Single and paired changes in a minibinder against a metazoan NADAR domain-containing protein

The target is a NADAR domain-containing protein from Metazoa.

Target sequence, possibly one domain of the protein: MAQADDASCPAESKGSSLEQAKKNFEFFWRKDSPFSQWHKAKFSVDGQLYNCAEQFMMHQKAVLFGDHAVAEKILTSKDPRAQKSLGRKVKNFDEAAWTGECFNIVKRGNRAKFSQNDSLKSILFATHPRTLVEASPVDTIWGIGLSEDNPLAWDRSTWQGKNLLGLALTEVRDELMGEEQLQV

Starting binder sequence: QSAEELAEARRKFDEFLGRVERFARDQVRRRSDRRELERMIRRARRAEGPFPEIRERLLDFVDLLRFQ

Predicted complex (target, then binder):
Amino acid sequence: MAQADDASCPAESKGSSLEQAKKNFEFFWRKDSPFSQWHKAKFSVDGQLYNCAEQFMMHQKAVLFGDHAVAEKILTSKDPRAQKSLGRKVKNFDEAAWTGECFNIVKRGNRAKFSQNDSLKSILFATHPRTLVEASPVDTIWGIGLSEDNPLAWDRSTWQGKNLLGLALTEVRDELMGEEQLQV
Amino acid sequence: QSAEELAEARRKFDEFLGRVERFARDQVRRRSDRRELERMIRRARRAEGPFPEIRERLLDFVDLLRFQ
Repeated sequence: MAQADDASCPAESKGSSLEQAKKNFEFFWRKDSPFSQWHKAKFSVDGQLYNCAEQFMMHQKAVLFGDHAVAEKILTSKDPRAQKSLGRKVKNFDEAAWTGECFNIVKRGNRAKFSQNDSLKSILFATHPRTLVEASPVDTIWGIGLSEDNPLAWDRSTWQGKNLLGLALTEVRDELMGEEQLQV
Repeated sequence: QSAEELAEARRKFDEFLGRVERFARDQVRRRSDRRELERMIRRARRAEGPFPEIRERLLDFVDLLRFQ
């Protein structure tokens, strides 16, 4: 008989339940967070060098839709804002195809970013076992549509967004940690 | 392109604009940046489309502000 993990919690007031929920989440959004797609970090995927996760994401978008001219402009651009702007110009863009691929693309880029930069990897591993959460008040796809200053953000049932960036980072962390445990 | 699909796209876009408006009010500290974002929101409320392009431009400006 498989033993289930002990899930019992002490009886708690509403404030105590909030404090328990805060132990489960690592919020990020704002400034130069290491978890931002715009955070400067050098990494390589399939022999191609990138200067941030946004550059990889926008380059892969251009490649997905066969826009090799835009793909080359993205690779020569140093600025994440310019890289994102170039991504809006990708020809033959198909939203359904992009939606079907973008999570895996963001995961691949972040895996390379964090596995190839030891200081960033240490920062990522230190968040375990919390779920990473992009507390963007405006982004309901990659974030939760709530800022961390909103007390509702600590109640997952109120989230207004999918938190795809937070989930991608959490999966990358757990996969990398699991792989390092197996190497010893 | 049904009228129902267009109305849903408008509703989602208006919800997004409400989020940007609250962000501008609550979290944008520099007054010139806040005024610029509010001007962008006012123009976007009057737009008939394309909503995805307008949304991305607003998100780009929000991203610029939070990266600073």

All structures and binding outcomes described here are computational predictions, and none comes from an assay.

1. R19Q is expected to reduce affinity greatly relative to the starting design, which is the initial reference. Binder R19, on helix 1, lies against target V138, T140 and Q160 and hydrogen-bonds to the backbone of target G145. With the shorter, neutral glutamine, the binder cannot be placed reliably, suggesting that arginine's reach or charge helps seat it.

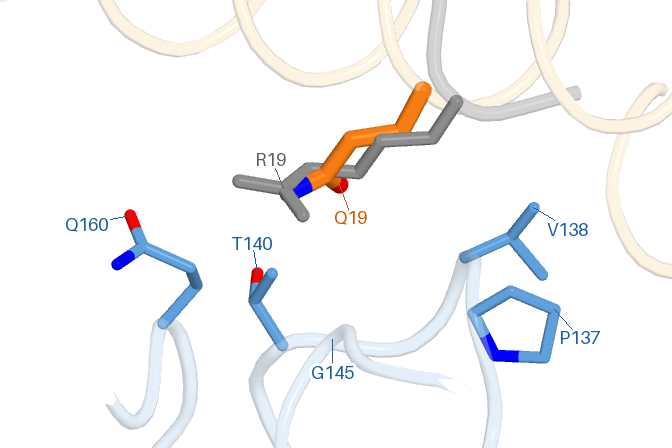
R19Q near target P137, V138, T140, G145 and Q160, with the old side chain gray, the new one orange and target residues blue. In every panel, a dashed line is a polar contact in that particular model; the text goes by what most predictions agree on, which may be fewer bonds.

2. R19F+F67L comes out behind in the prediction. Phenylalanine cannot make the side-chain hydrogen bonds of binder R19, and leucine removes the helix 3 ring that rests on target W38. The modelled placement is uncertain, and either loss could be responsible.

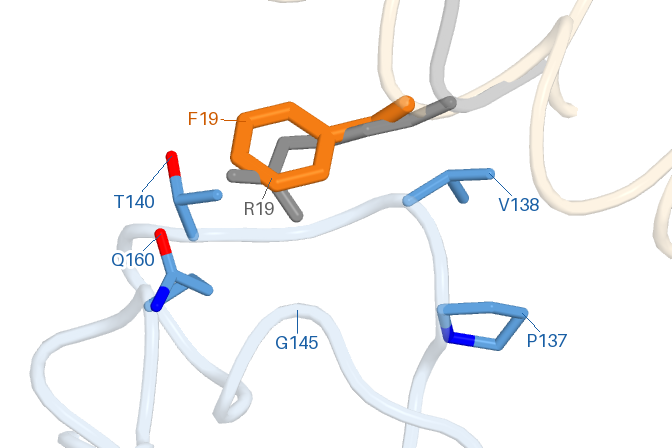
R19F with target P137, V138, T140, G145 and Q160.

3. R57Y leaves predicted binding about the same and is not kept. Binder R57, on helix 3, sits near another positive charge, target R88. Tyrosine removes that pairing but only grazes R88, so the repulsion probably costs little.

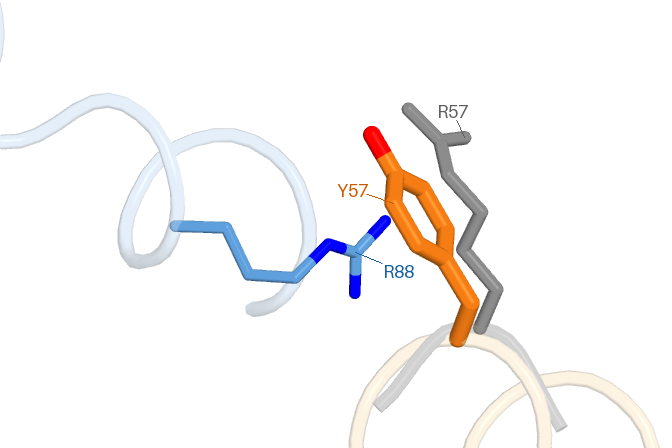
R57Y beside target R88.

4. F16S comes out about level with the reference and is not adopted. Binder F16, on helix 1, only brushes target V138, and serine makes no lasting contact. Elsewhere, binder R57 and L59 gain packing against target R88 and D139, respectively, while salt bridges from binder D63 to target K84 and from binder R66 to target E134 disappear. These shifts may offset one another.

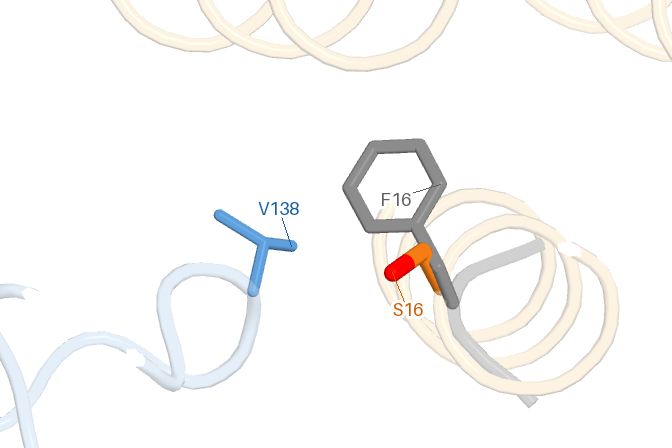
F16S beside target V138.

5. L59D+D60E is predicted to impair binding. On helix 3 of the reference, L59 covers target V138, while D60 forms salt bridges with target K84 and R88. The candidate has no dependable bound position. A carboxylate facing the nonpolar valine is a plausible cause, although its effect cannot be separated from that of lengthening the neighboring acid.

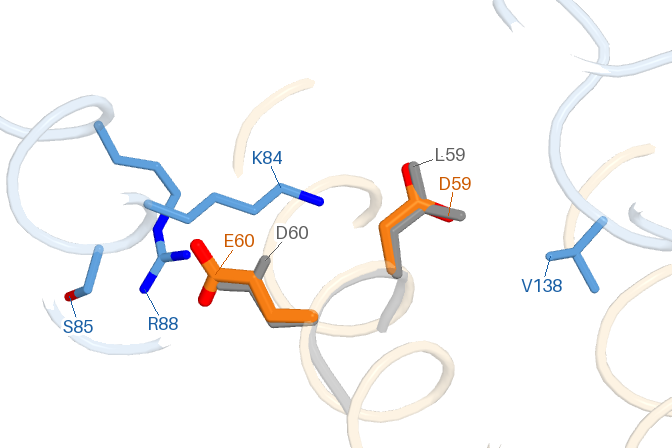
L59D+D60E laid onto the earlier design's pose, with target K84, S85, R88 and V138.

6. R19N+D26N is expected to reduce affinity. Binder D26, on helix 1, has no persistent target contact in the reference, so suspicion falls on the loss of R19 from the target loop around V138. The candidate's placement is too uncertain to confirm this.

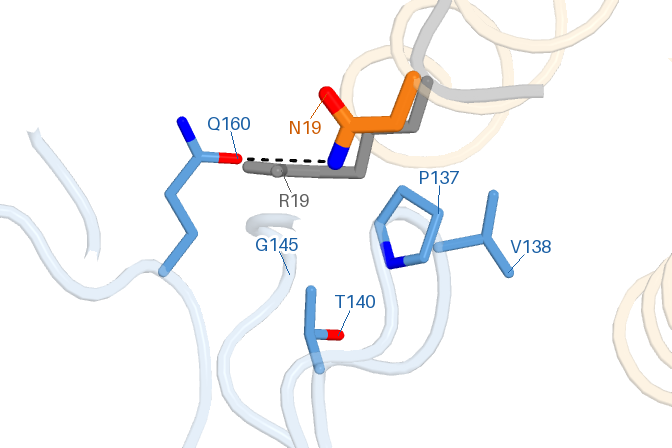
R19N with target P137, V138, T140, G145 and Q160.

7. R19E+Q27E comes out far behind in the prediction. It reverses the charge at binder position 19 and puts an acid in place of binder Q27, which hydrogen-bonds to target R30. No reliable complex emerges. Glutamate lacks arginine's reach and hydrogen-bond donors and may suit a target loop containing D139 poorly, but the second change could also contribute.

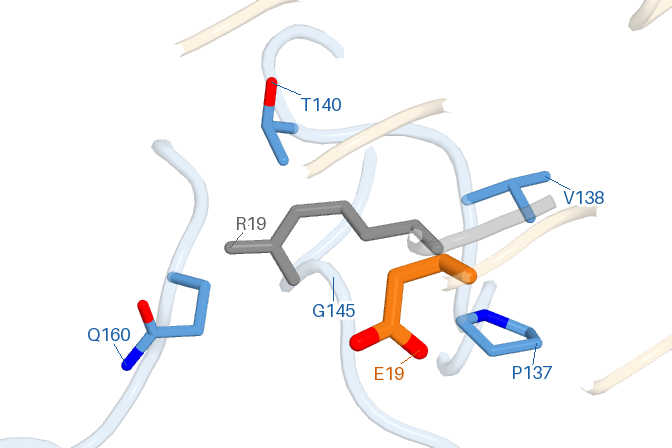
R19E with target P137, V138, T140, G145 and Q160.

8. L64W has little effect on predicted affinity, and the reference stands. Tryptophan at this helix 3 position leans on target R81 as leucine does, while binder R66 loses its salt bridge to target E134. Extra bulk alone appears to offer no net benefit.

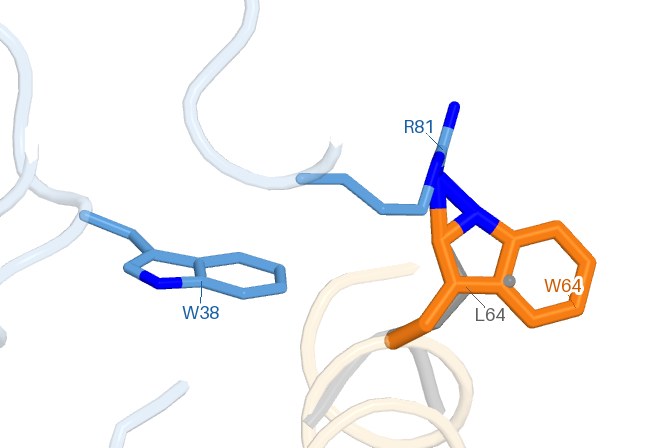
L64W with target W38 and R81.

9. R19S+F61M is predicted to impair binding severely. Serine is too short to span the target surface that binder R19 covers, whereas binder F61 makes only marginal contact with target R81. Losing arginine is therefore the likelier cause, though the candidate yields no trustworthy arrangement to inspect.

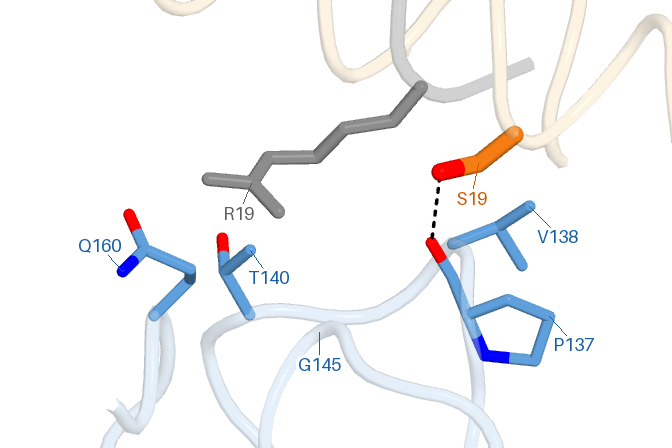
R19S with target P137, V138, T140, G145 and Q160.

10. L64Y is expected to enhance affinity, and the candidate becomes the reference. Tyrosine keeps the packing against target R81, which also gains a salt bridge from binder D60, while binder R19 loses its hydrogen bond to target G145. Aromatic rings can pair well with arginine, but tryptophan brings no gain here, so tyrosine's particular size or hydroxyl may matter.

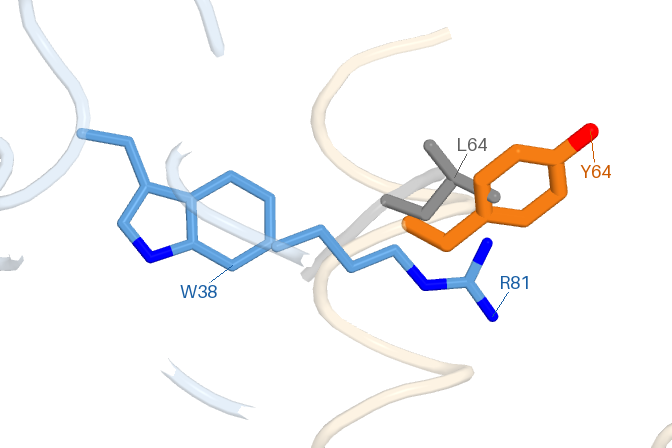
L64Y with target W38 and R81.

11. L59W+R66I comes out ahead in the prediction, and both changes are carried forward with Y64. Binder W59 extends the packing from target V138 to D139. Binder I66 stays against target W29 but gives up arginine's hydrogen bond to that residue's backbone and its salt bridge to target E134. Binder R19 gains a hydrogen bond to the target V138 backbone, and binder D63 settles against target R81 and K84, while packing of binder D60 on target R88 and binder F67 on target S36 is lost. Broader packing may outweigh the lost polar bonds, but neither change can be credited alone.

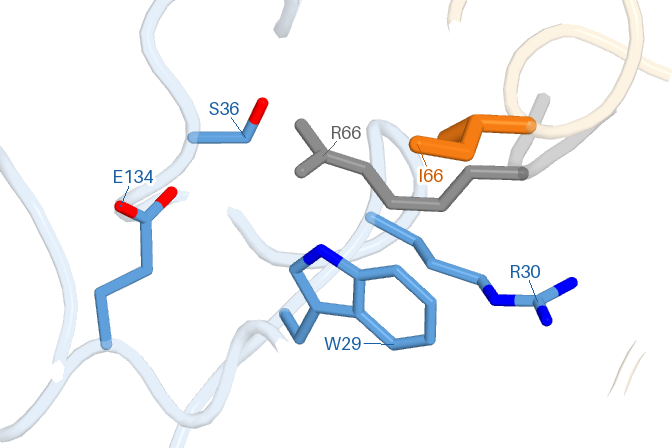
R66I with target W29, R30, S36 and E134.

12. R19N+W59I is expected to reduce affinity sharply against the new reference. Binder N19 hydrogen-bonds to target Q160 and the G145 backbone, but lacks arginine's packing on target V138 and T140 and its bond to the V138 backbone. Binder I59 retains target V138 and loses D139. Binder F23 also leaves target V138, and binder D63 loses its salt bridge to target R88. The new hydrogen bonds apparently cannot replace what the larger side chains provide.

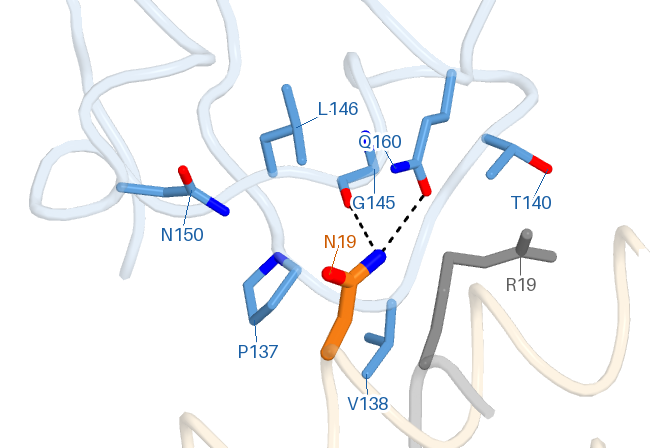
R19N with target P137, V138, T140, G145, L146, N150 and Q160.

13. R19I+D60E is predicted to impair binding. Binder I19 still meets target V138, but without the backbone hydrogen bond or the contact with target T140. Binder E60 keeps the salt bridge to target R88 and trades the one to R81 for packing and a hydrogen bond at target S85. Contacts of binder F23 with target W29 and binder W59 with target D139 also lapse. Nonpolar contact alone may be insufficient at position 19.

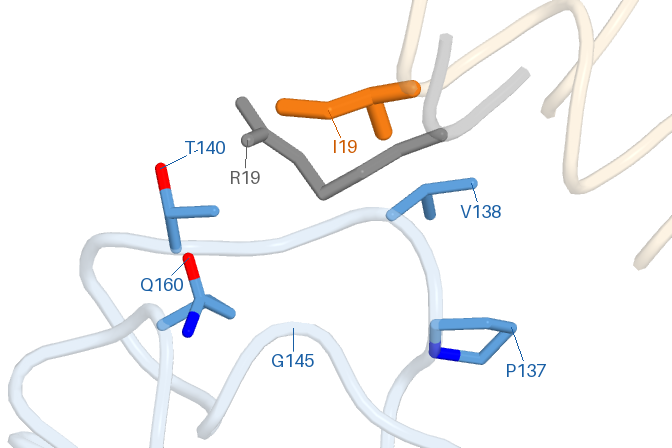
R19I with target P137, V138, T140, G145 and Q160.

14. D60E+F67W is predicted to improve binding and becomes the reference. Binder E60 again exchanges the target R81 salt bridge for a hydrogen bond and packing at S85, while holding R88. Binder W67 keeps phenylalanine's contacts with target K31 and W38, and its larger ring system also reaches target P80 and R81. This wider coverage plausibly helps, but neither change is tested alone. The earlier setbacks involving D60E may reflect its partner changes.

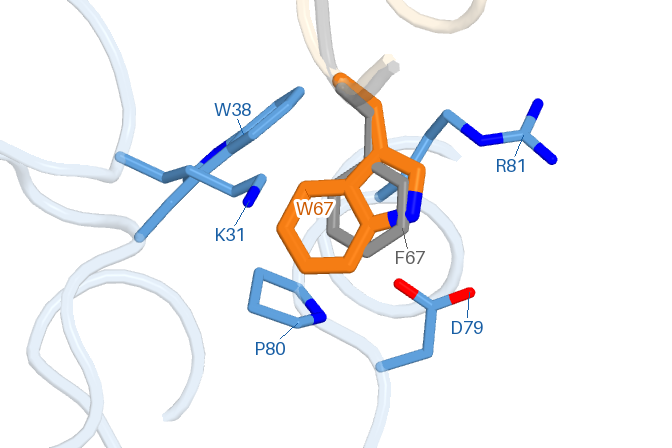
F67W with target K31, W38, D79, P80 and R81.

15. R19Q+W59I falls far behind the reference in the prediction. Binder Q19 only skims the target loop where arginine packs on V138 and T140 and bonds to the backbone. Binder I59 touches target D139 but no longer V138. Binder F23 shifts from target V138 to P137, and binder E60 loses its hydrogen bond to target S85. Both smaller side chains may loosen the fit around this loop.

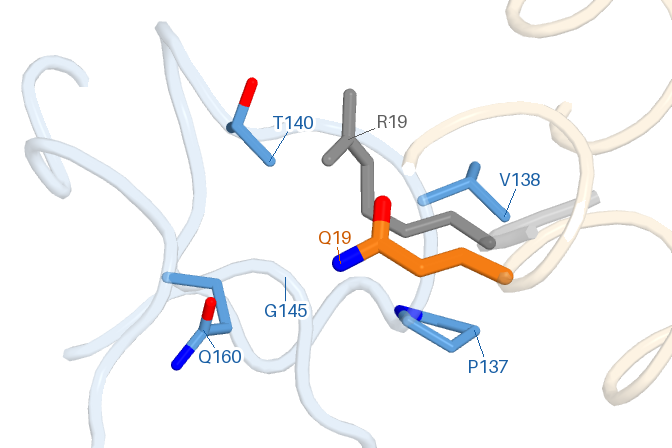
R19Q with target P137, V138, T140, G145 and Q160.

The best design overall is candidate 14, which carries L59W+D60E+L64Y+R66I+F67W. It comes out far ahead of the starting design in the prediction, and its interface is modelled with confidence.

Final binder sequence: QSAEELAEARRKFDEFLGRVERFARDQVRRRSDRRELERMIRRARRAEGPFPEIRERLWEFVDYLIWQ

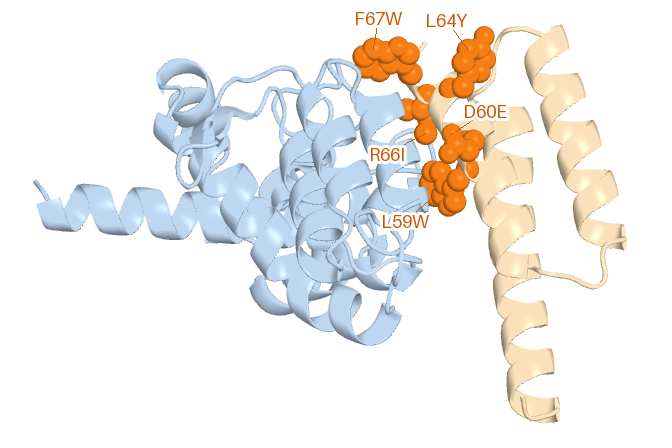
The whole final complex, with the target pale blue, the binder pale orange and side chains that differ from the start as orange spheres.

The predictions favor a binder that covers the target's V138 loop from helices 1 and 3. Binder position 19 calls for arginine, which combines packing on target V138 and T140 with a hydrogen bond to the loop backbone. Every candidate replacing it falls behind, although only R19Q is tested alone. Binder W59 spreads a large aromatic surface over target V138 and D139, with binder F16 and F23 also against V138. Binder F23, Q27 and the nonpolar I66 cover target W29.

Along the target's basic helix, the favored design places acids at binder positions 60 and 63, with E60 reaching target S85 and R88 and D63 pairing with target K84 and R88. Tyrosine is preferred to leucine or tryptophan at binder position 64, against target R81, and is the only gain traced to a single change. Binder W67 spans target K31, W38, P80 and R81. The support for W59 with I66, and for E60 with W67, applies to each pair together.

The predictions argue most clearly against replacing binder R19 and, on the evidence of paired changes, against an acidic or smaller side chain at position 59 and against losing the aromatic ring at position 67.